A surface crowded with carboxylates is awkward to bind, because any acid that gets buried needs a partner to replace the water it loses. This site on the Gp6-like head-tail connector protein from Halobacteroidaceae posed that problem, with acidic residues spread across helices and loops among a few hydrophobic side chains. The starting binder was a 72-residue minibinder with two helices. All structures and binding outcomes here were computed, and none was measured.

Target sequence: MEYITLAEAKSYITFLDETDTSFDGKLNPIVAGVNSKIAKGTNESIRDDELHLLACEWVEWKFSSIPGVDKLKEDDVTKEYNLNGKGIPVEFANIMASYIEPEPEPDDNEMTVTLI

Starting binder: SIRLIKRTIPALIFDEKYLEKLYKKEEEVIKKAEETGDYSEETQKLLKKIKNYIRKTKKRIKLSERILKKNQ

The two are predicted to dock like this:
């Protein structure tokens, strides 16, 4: 399952020229890794707009972490993420977990969003 | 879906702030070039790079706006 292609990743990353192929060798493993992690984390869920956007953000985050990429950026383009114990942004892990459909909390009859 | 909207709004705000910074950087580079007379190939390449980043950031803002309109 491809949640993102190399071409889609290059189109998404604002500080990278789509026609520049010099980073393809570094981007390809990142794209493949992100696709594999989303597939595993969602139990092979079918790609939708949310999983595509997740893949875009994840590839950009990993690409931004490569030494030397700082020369491509102008000012503060790095988004900050809180990482879980596996080194994955908590936001990304939470999105993927929602595709596995965890069991409801015991208070199923209450319409409270934050107390579950 | 509402989760997609909730994620898209902060992404849009981030990109709008980045676009503002890019315009300020472009203006700064032009102003410095005028003050020093430095219209070298290096300066022109930097301006072209900033303009390309502006173009891509605008494109991503439009994508976010389409997502928000589609999911209202």

Each round applied substitutions to the current lead, meaning the best design so far, and was judged against it. Target residues are always labelled as such, and all others belong to the binder.

## Round 1: R7Q

R7Q was computed to be strongly unfavorable. From the first helix, R7 had formed salt bridges with target E50, E57 and E91 and rested against target I95. The glutamine variant could not be placed reliably, probably because a shorter, neutral amide cannot satisfy that cluster of acids.

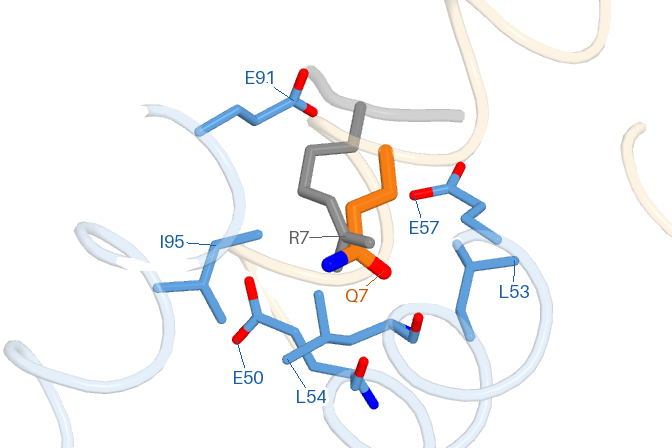
R7Q overlaid on the earlier pose, with the old side chain gray, the new one orange and target residues including E50, E57, E91 and I95 blue. Here and below, any dashes link polar atoms that lie close in one sampled model; a bond that most other predictions lack is treated as absent in the text.

## Round 2: Y53V/R60E

With Y53V/R60E, predicted binding was much weaker. On the second helix, Y53 had lain against target F15 and L72 through E74, while R60 paired with target E60 and hydrogen-bonded to the backbone of target Y12. No dependable complex emerged. Repulsion between the new glutamate and target E60 was plausible, but could not be separated from losing the ring.

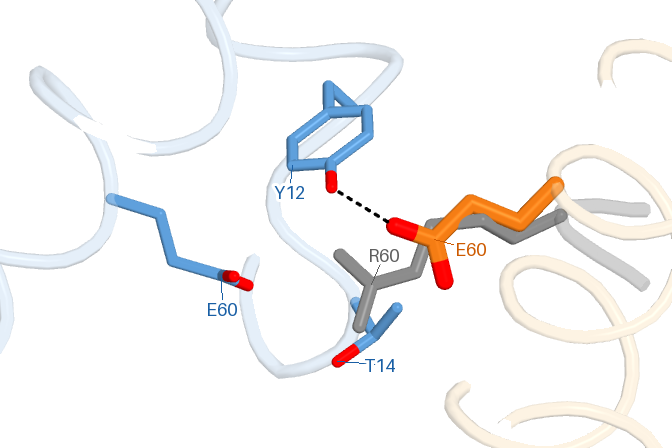
R60E beside target Y12, T14 and E60.

## Round 3: F14Y/N71H

F14Y/N71H was computed to be strongly favorable and became the current lead. Near the end of the second helix, H71 hydrogen-bonded to target D49, where asparagine had lacked a steady partner. On the first helix, Y14 kept the phenylalanine's contact with target V77 but lost target K79. Both new side chains can donate hydrogen bonds, which may suit an acidic surface, though neither was tested alone.

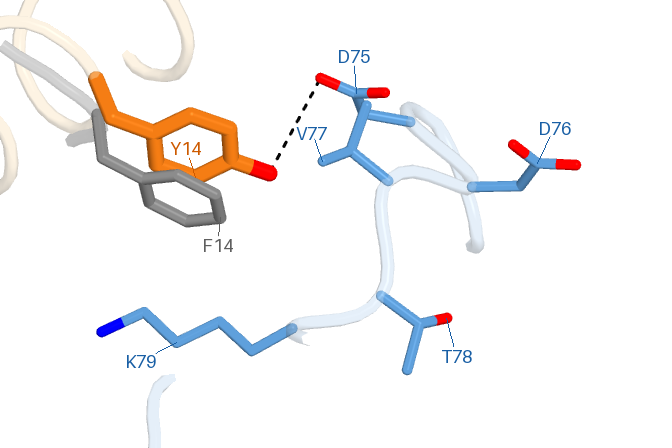
F14Y beside target D75 through K79.

## Round 4: Y18F/K56Q

Y18F/K56Q left predicted binding far weaker. Y18 had touched target D75, and K56 had donated hydrogen bonds to the backbone of target K10, I13 and L16. An ammonium group can gather several carbonyls around itself in a way glutamine would struggle to copy. That may explain why no convincing pose was found, although the missing tyrosine hydroxyl could have contributed.

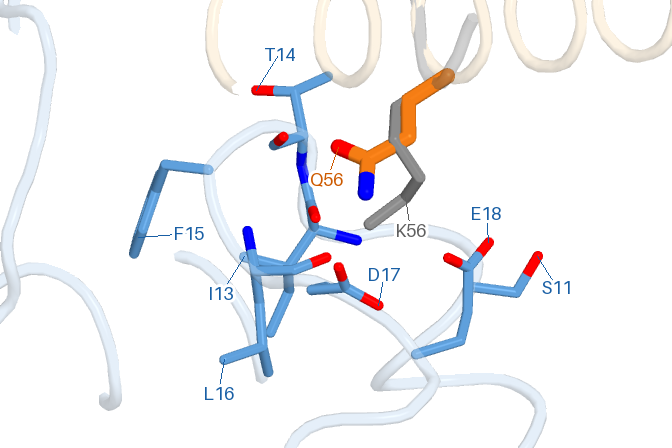
K56Q overlaid on the earlier pose, near target S11, I13, T14, L16 and E18.

## Round 5: L4S/R60N

The pair L4S/R60N was computed to be very unfavorable. L4 had leaned on target E50, and R60 had lain along target Y12 and T14 to reach target E60. The variant had no trustworthy placement. Both replacements were smaller, so lost packing and a lost salt bridge were likely causes.

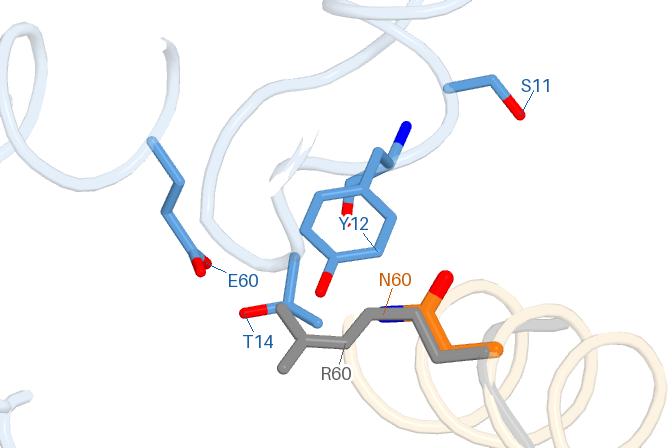
R60N overlaid on the earlier pose, near target Y12, T14 and E60.

## Round 6: K49R/Y53D

For K49R/Y53D, predicted binding was again much weaker. K49 had formed a salt bridge with target D70, and Y53 had covered target F15 and L72. The new arrangement was too uncertain to read. Arginine preserved the positive charge, whereas aspartate brought an acid to a hydrophobic patch, making it the likelier culprit.

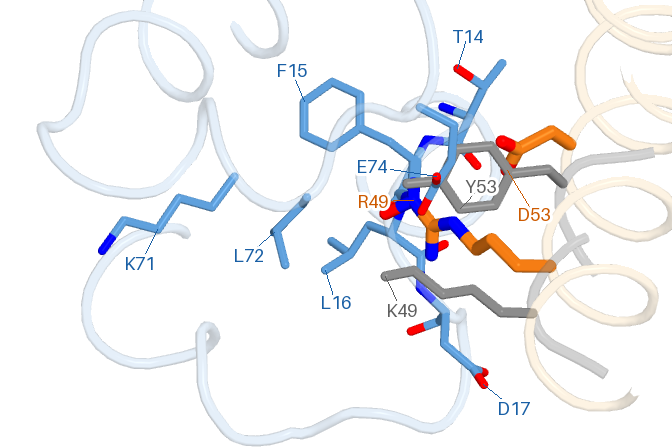
K49R/Y53D near target F15, K71, L72 and E74.

## Round 7: Y53S/K56A

Y53S/K56A was computed to be unfavorable. S53 exchanged the tyrosine's contacts with target F15 and L72 for hydrogen bonds to the backbone of target T14. A56 also touched target T14 but lost the lysine's whole hydrogen-bond network. A new salt bridge from K48 to target D17 apparently did not make up the difference.

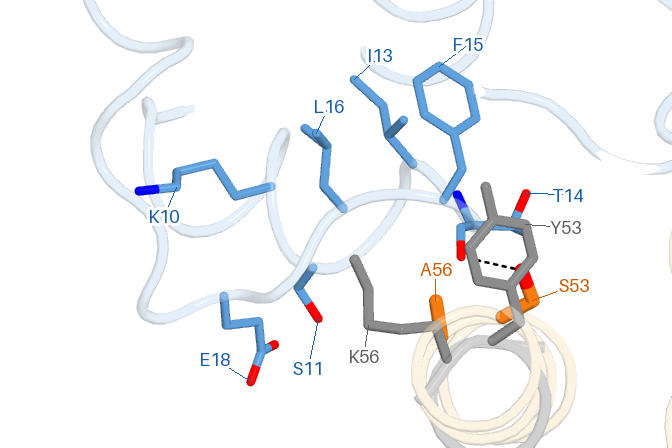
Y53S/K56A near target K10, I13, T14, F15 and L16.

## Round 8: L4P/K49A

After L4P/K49A, predicted binding was far weaker. P4 only grazed target E50, and A49 gave up the salt bridge and backbone hydrogen bond to target D70. Neighboring R3 also lost its interactions with target E50, I95 and S98. Proline may have disturbed the start of the first helix while alanine loosened the second helix's hold.

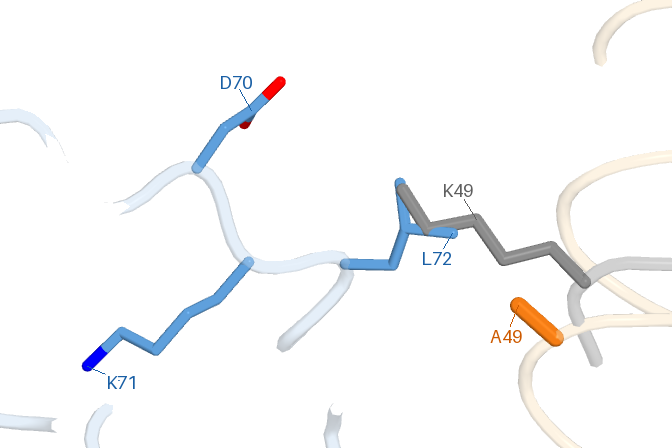
K49A beside target D70, K71 and L72.

## Round 9: A11L/Y18L

A11L/Y18L gave stronger predicted binding and joined F14Y/N71H in the current lead. A11 had made no lasting contact, but L11 reached target L53, E57 and K79. Farther along the first helix, L18 met target F15, where tyrosine had met target D75. Better hydrophobic packing was a reasonable explanation, since even glutamate and lysine offer nonpolar stems, but the credit belonged to the pair.

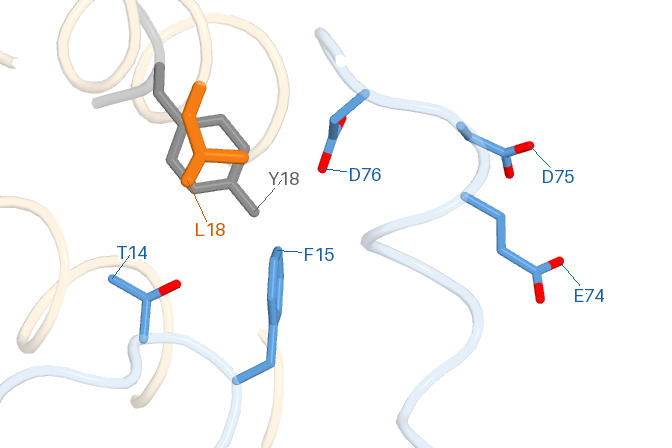
Y18L near target F15, E74 and D75.

## Round 10: L4F

On its own, L4F was computed to be strongly unfavorable. Leucine had sat against target D49 and E50, while phenylalanine contacted target E50, I95 and Y99. Meanwhile R3 lost its hydrogen bond to target S98, and L18 left target F15. The ring may have reached its new neighbors at the cost of shifting the first helix.

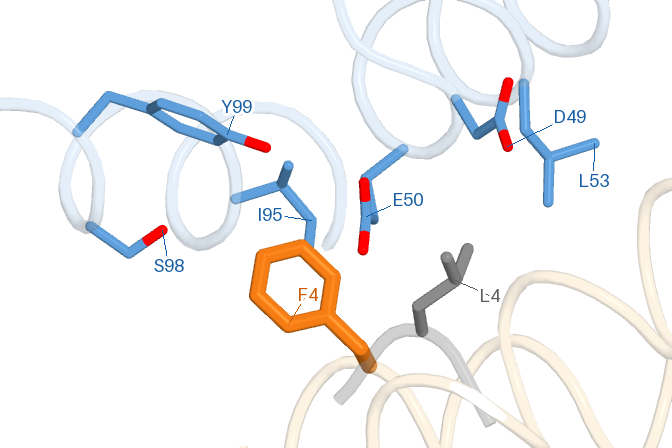
L4F among target D49, E50, I95, S98 and Y99.

## Round 11: L4M/R60N

L4M/R60N made predicted binding much weaker. L4 had contacted target D49 and E50, and R60 had engaged target Y12, T14 and E60. As in round 5, no reliable pose resulted. Seeing this with a milder change at position 4 pointed toward the loss of R60, without isolating it.

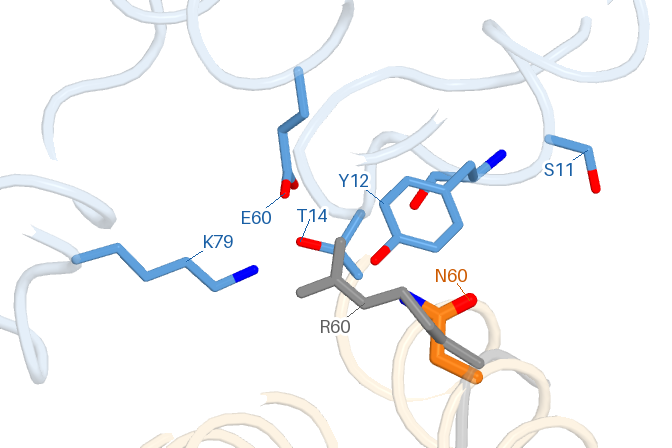
R60N overlaid on the earlier pose, near target Y12, T14, E60 and K79.

## Round 12: R55N

The single substitution R55N was computed to be unfavorable. R55 had formed a salt bridge from the second helix to target E18, and asparagine found no steady partner. That loop acid seemed to call for a side chain with reach and positive charge.

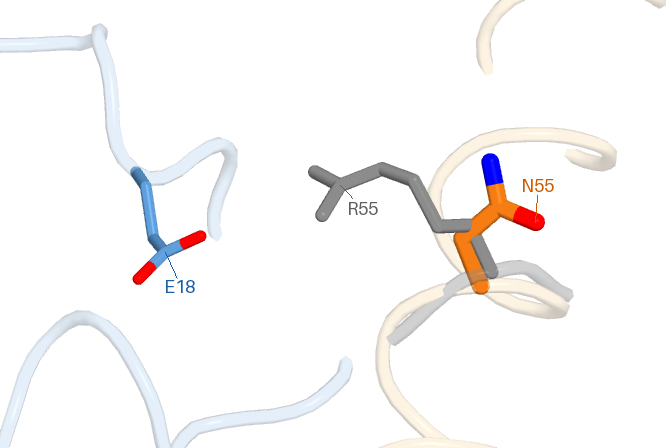
R55N and target E18.

## Round 13: L4R/L63A

With L4R/L63A, predicted binding was far weaker. R4 kept the leucine's contacts with target D49 and E50 and added a salt bridge to the former. However, A63 no longer reached target Y12, and K59 lost its pairing with target E18. An extra charge pair was no guarantee of improvement, and uncovering the target's tyrosine may have outweighed it.

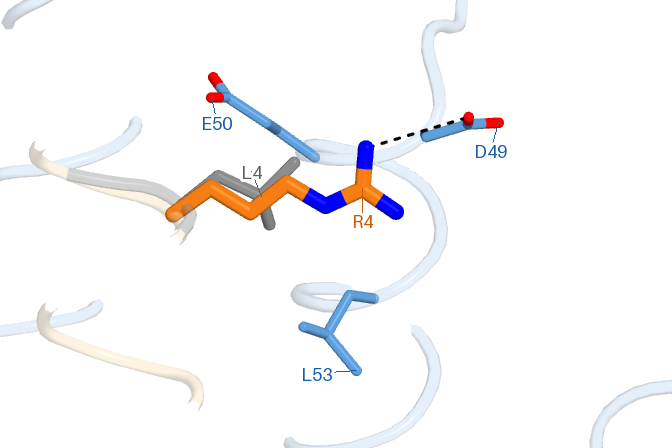
L4R beside target D49, E50 and L53.

## Round 14: Y53L

Y53L was computed to be very unfavorable. Leucine still touched target F15 and L72 and added target T14, but could not replace the tyrosine's hydrogen bond to target D70. K49 lost its salt bridge to the same acid. Those polar losses or a poor fit of the branched side chain may have been responsible.

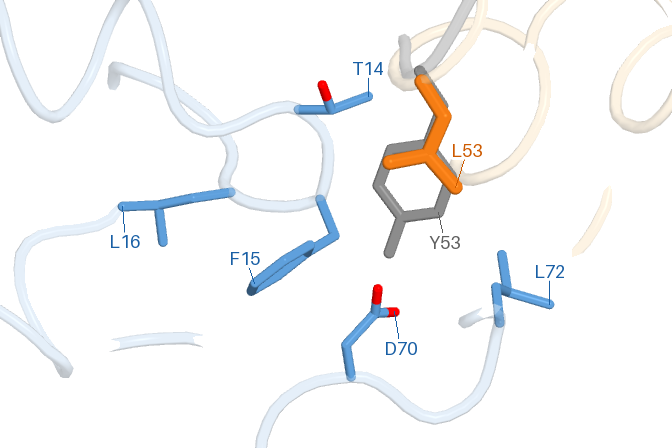
Y53L among target T14, F15, D70 and L72.

## Round 15: L11A/R60L

L11A/R60L produced much weaker predicted binding. It removed the leucine that had reached target L53, E57 and K79, along with the guanidinium that served target Y12 and E60. The binder could not be positioned with confidence, perhaps because both helices lost support at once.

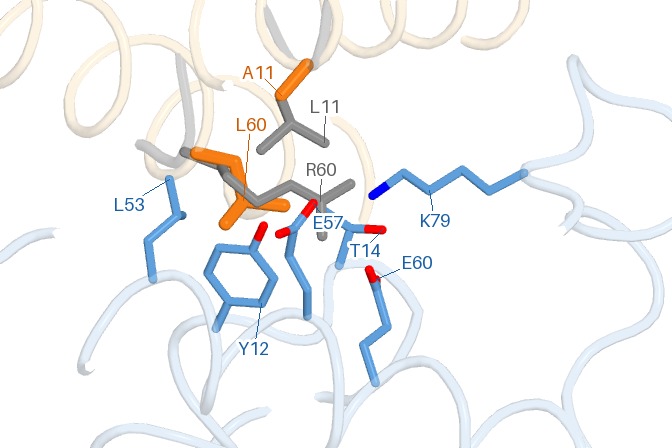
L11A/R60L overlaid on the earlier pose, near target Y12, L53, E57, E60 and K79.

## Round 16: R3Q/L11F

Together, R3Q/L11F were computed to be strongly unfavorable. Q3 lost the hydrogen bond to target S98 and scarcely reached target E50. F11 retained target L53 and E57 but lost target K79, while R7 traded salt bridges with target E57 and E91 for one with target E50. Either the lost charge or the bulkier ring could have driven that rearrangement.

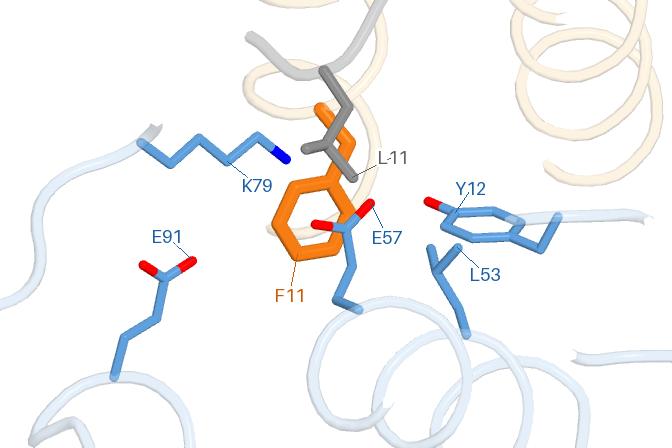
L11F near target L53, E57, K79 and E91.

## Round 17: Y53M

Y53M made predicted binding stronger and was carried into the current lead. Methionine kept the contact with target F15 and settled against target E74, giving up target L72 and the hydrogen bond to target D70. That bond was therefore dispensable. A flexible, unbranched chain may have fitted where leucine did not, although the contacts, with several losses elsewhere, did not clearly explain the gain.

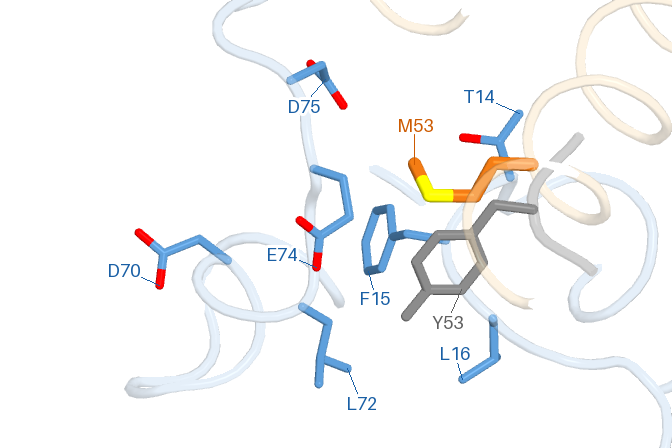
Y53M among target F15, D70, L72 and E74.

## Round 18: K21R

K21R left predicted binding essentially unchanged and was not kept. The lysine had formed a salt bridge with target D76, whereas arginine only brushed target D75 and V77. That particular pairing seemed to matter little, at least while the positive charge remained.

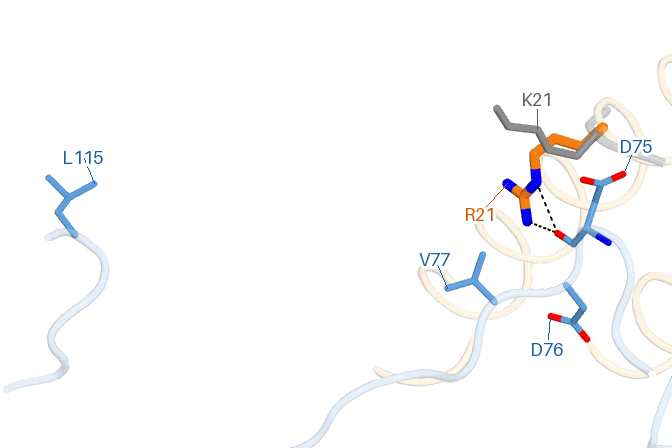
K21R near target D75, D76 and V77.

## Round 19: S1T/K70A

S1T/K70A was computed to be unfavorable. At the N terminus, serine and threonine alike made only glancing contact with target E50. Alanine removed the salt bridge from K70 to target D49, the more likely cause, though the two substitutions were not separated.

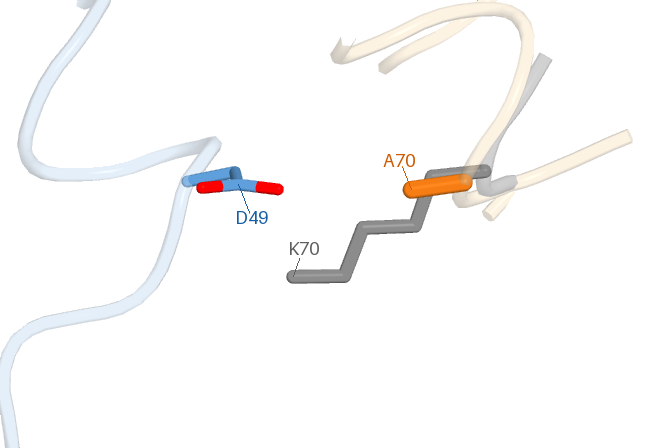
K70A and target D49.

## The resulting design

The best design carried A11L/F14Y/Y18L/Y53M/N71H. Its predicted binding was much stronger than the starting binder's, and its interface was modelled with confidence.

Final binder: SIRLIKRTIPLLIYDEKLLEKLYKKEEEVIKKAEETGDYSEETQKLLKKIKNMIRKTKKRIKLSERILKKHQ

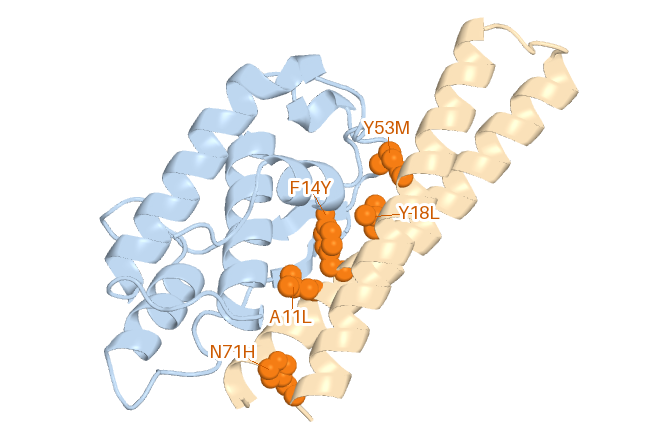
The whole final complex, with the target pale blue, the binder pale orange and side chains that differ from the start as orange spheres.

Overall, the predictions favored long, positively charged side chains facing the target's acids. The clearest cases were R7, which ended up against target E91 and I95, and R55 at target E18. Paired substitutions also supported keeping K56 and R60, which bonded to exposed target backbone, and more tentatively R3, K49 and K70. The hydrogen-bond donors Y14 and H71 were favored together, ending at the backbone of target V77 and at target D49 respectively.

Between those polar anchors, the predictions favored hydrophobic residues of particular shapes: leucine at 4, 11, 18 and probably 63, and methionine at 53 against target F15. They argued against phenylalanine at 4, leucine at 53, and combinations that put small or acidic residues at 53. Above all, they argued against neutralizing or reversing the basic anchors, since every variant that did so had weaker predicted binding.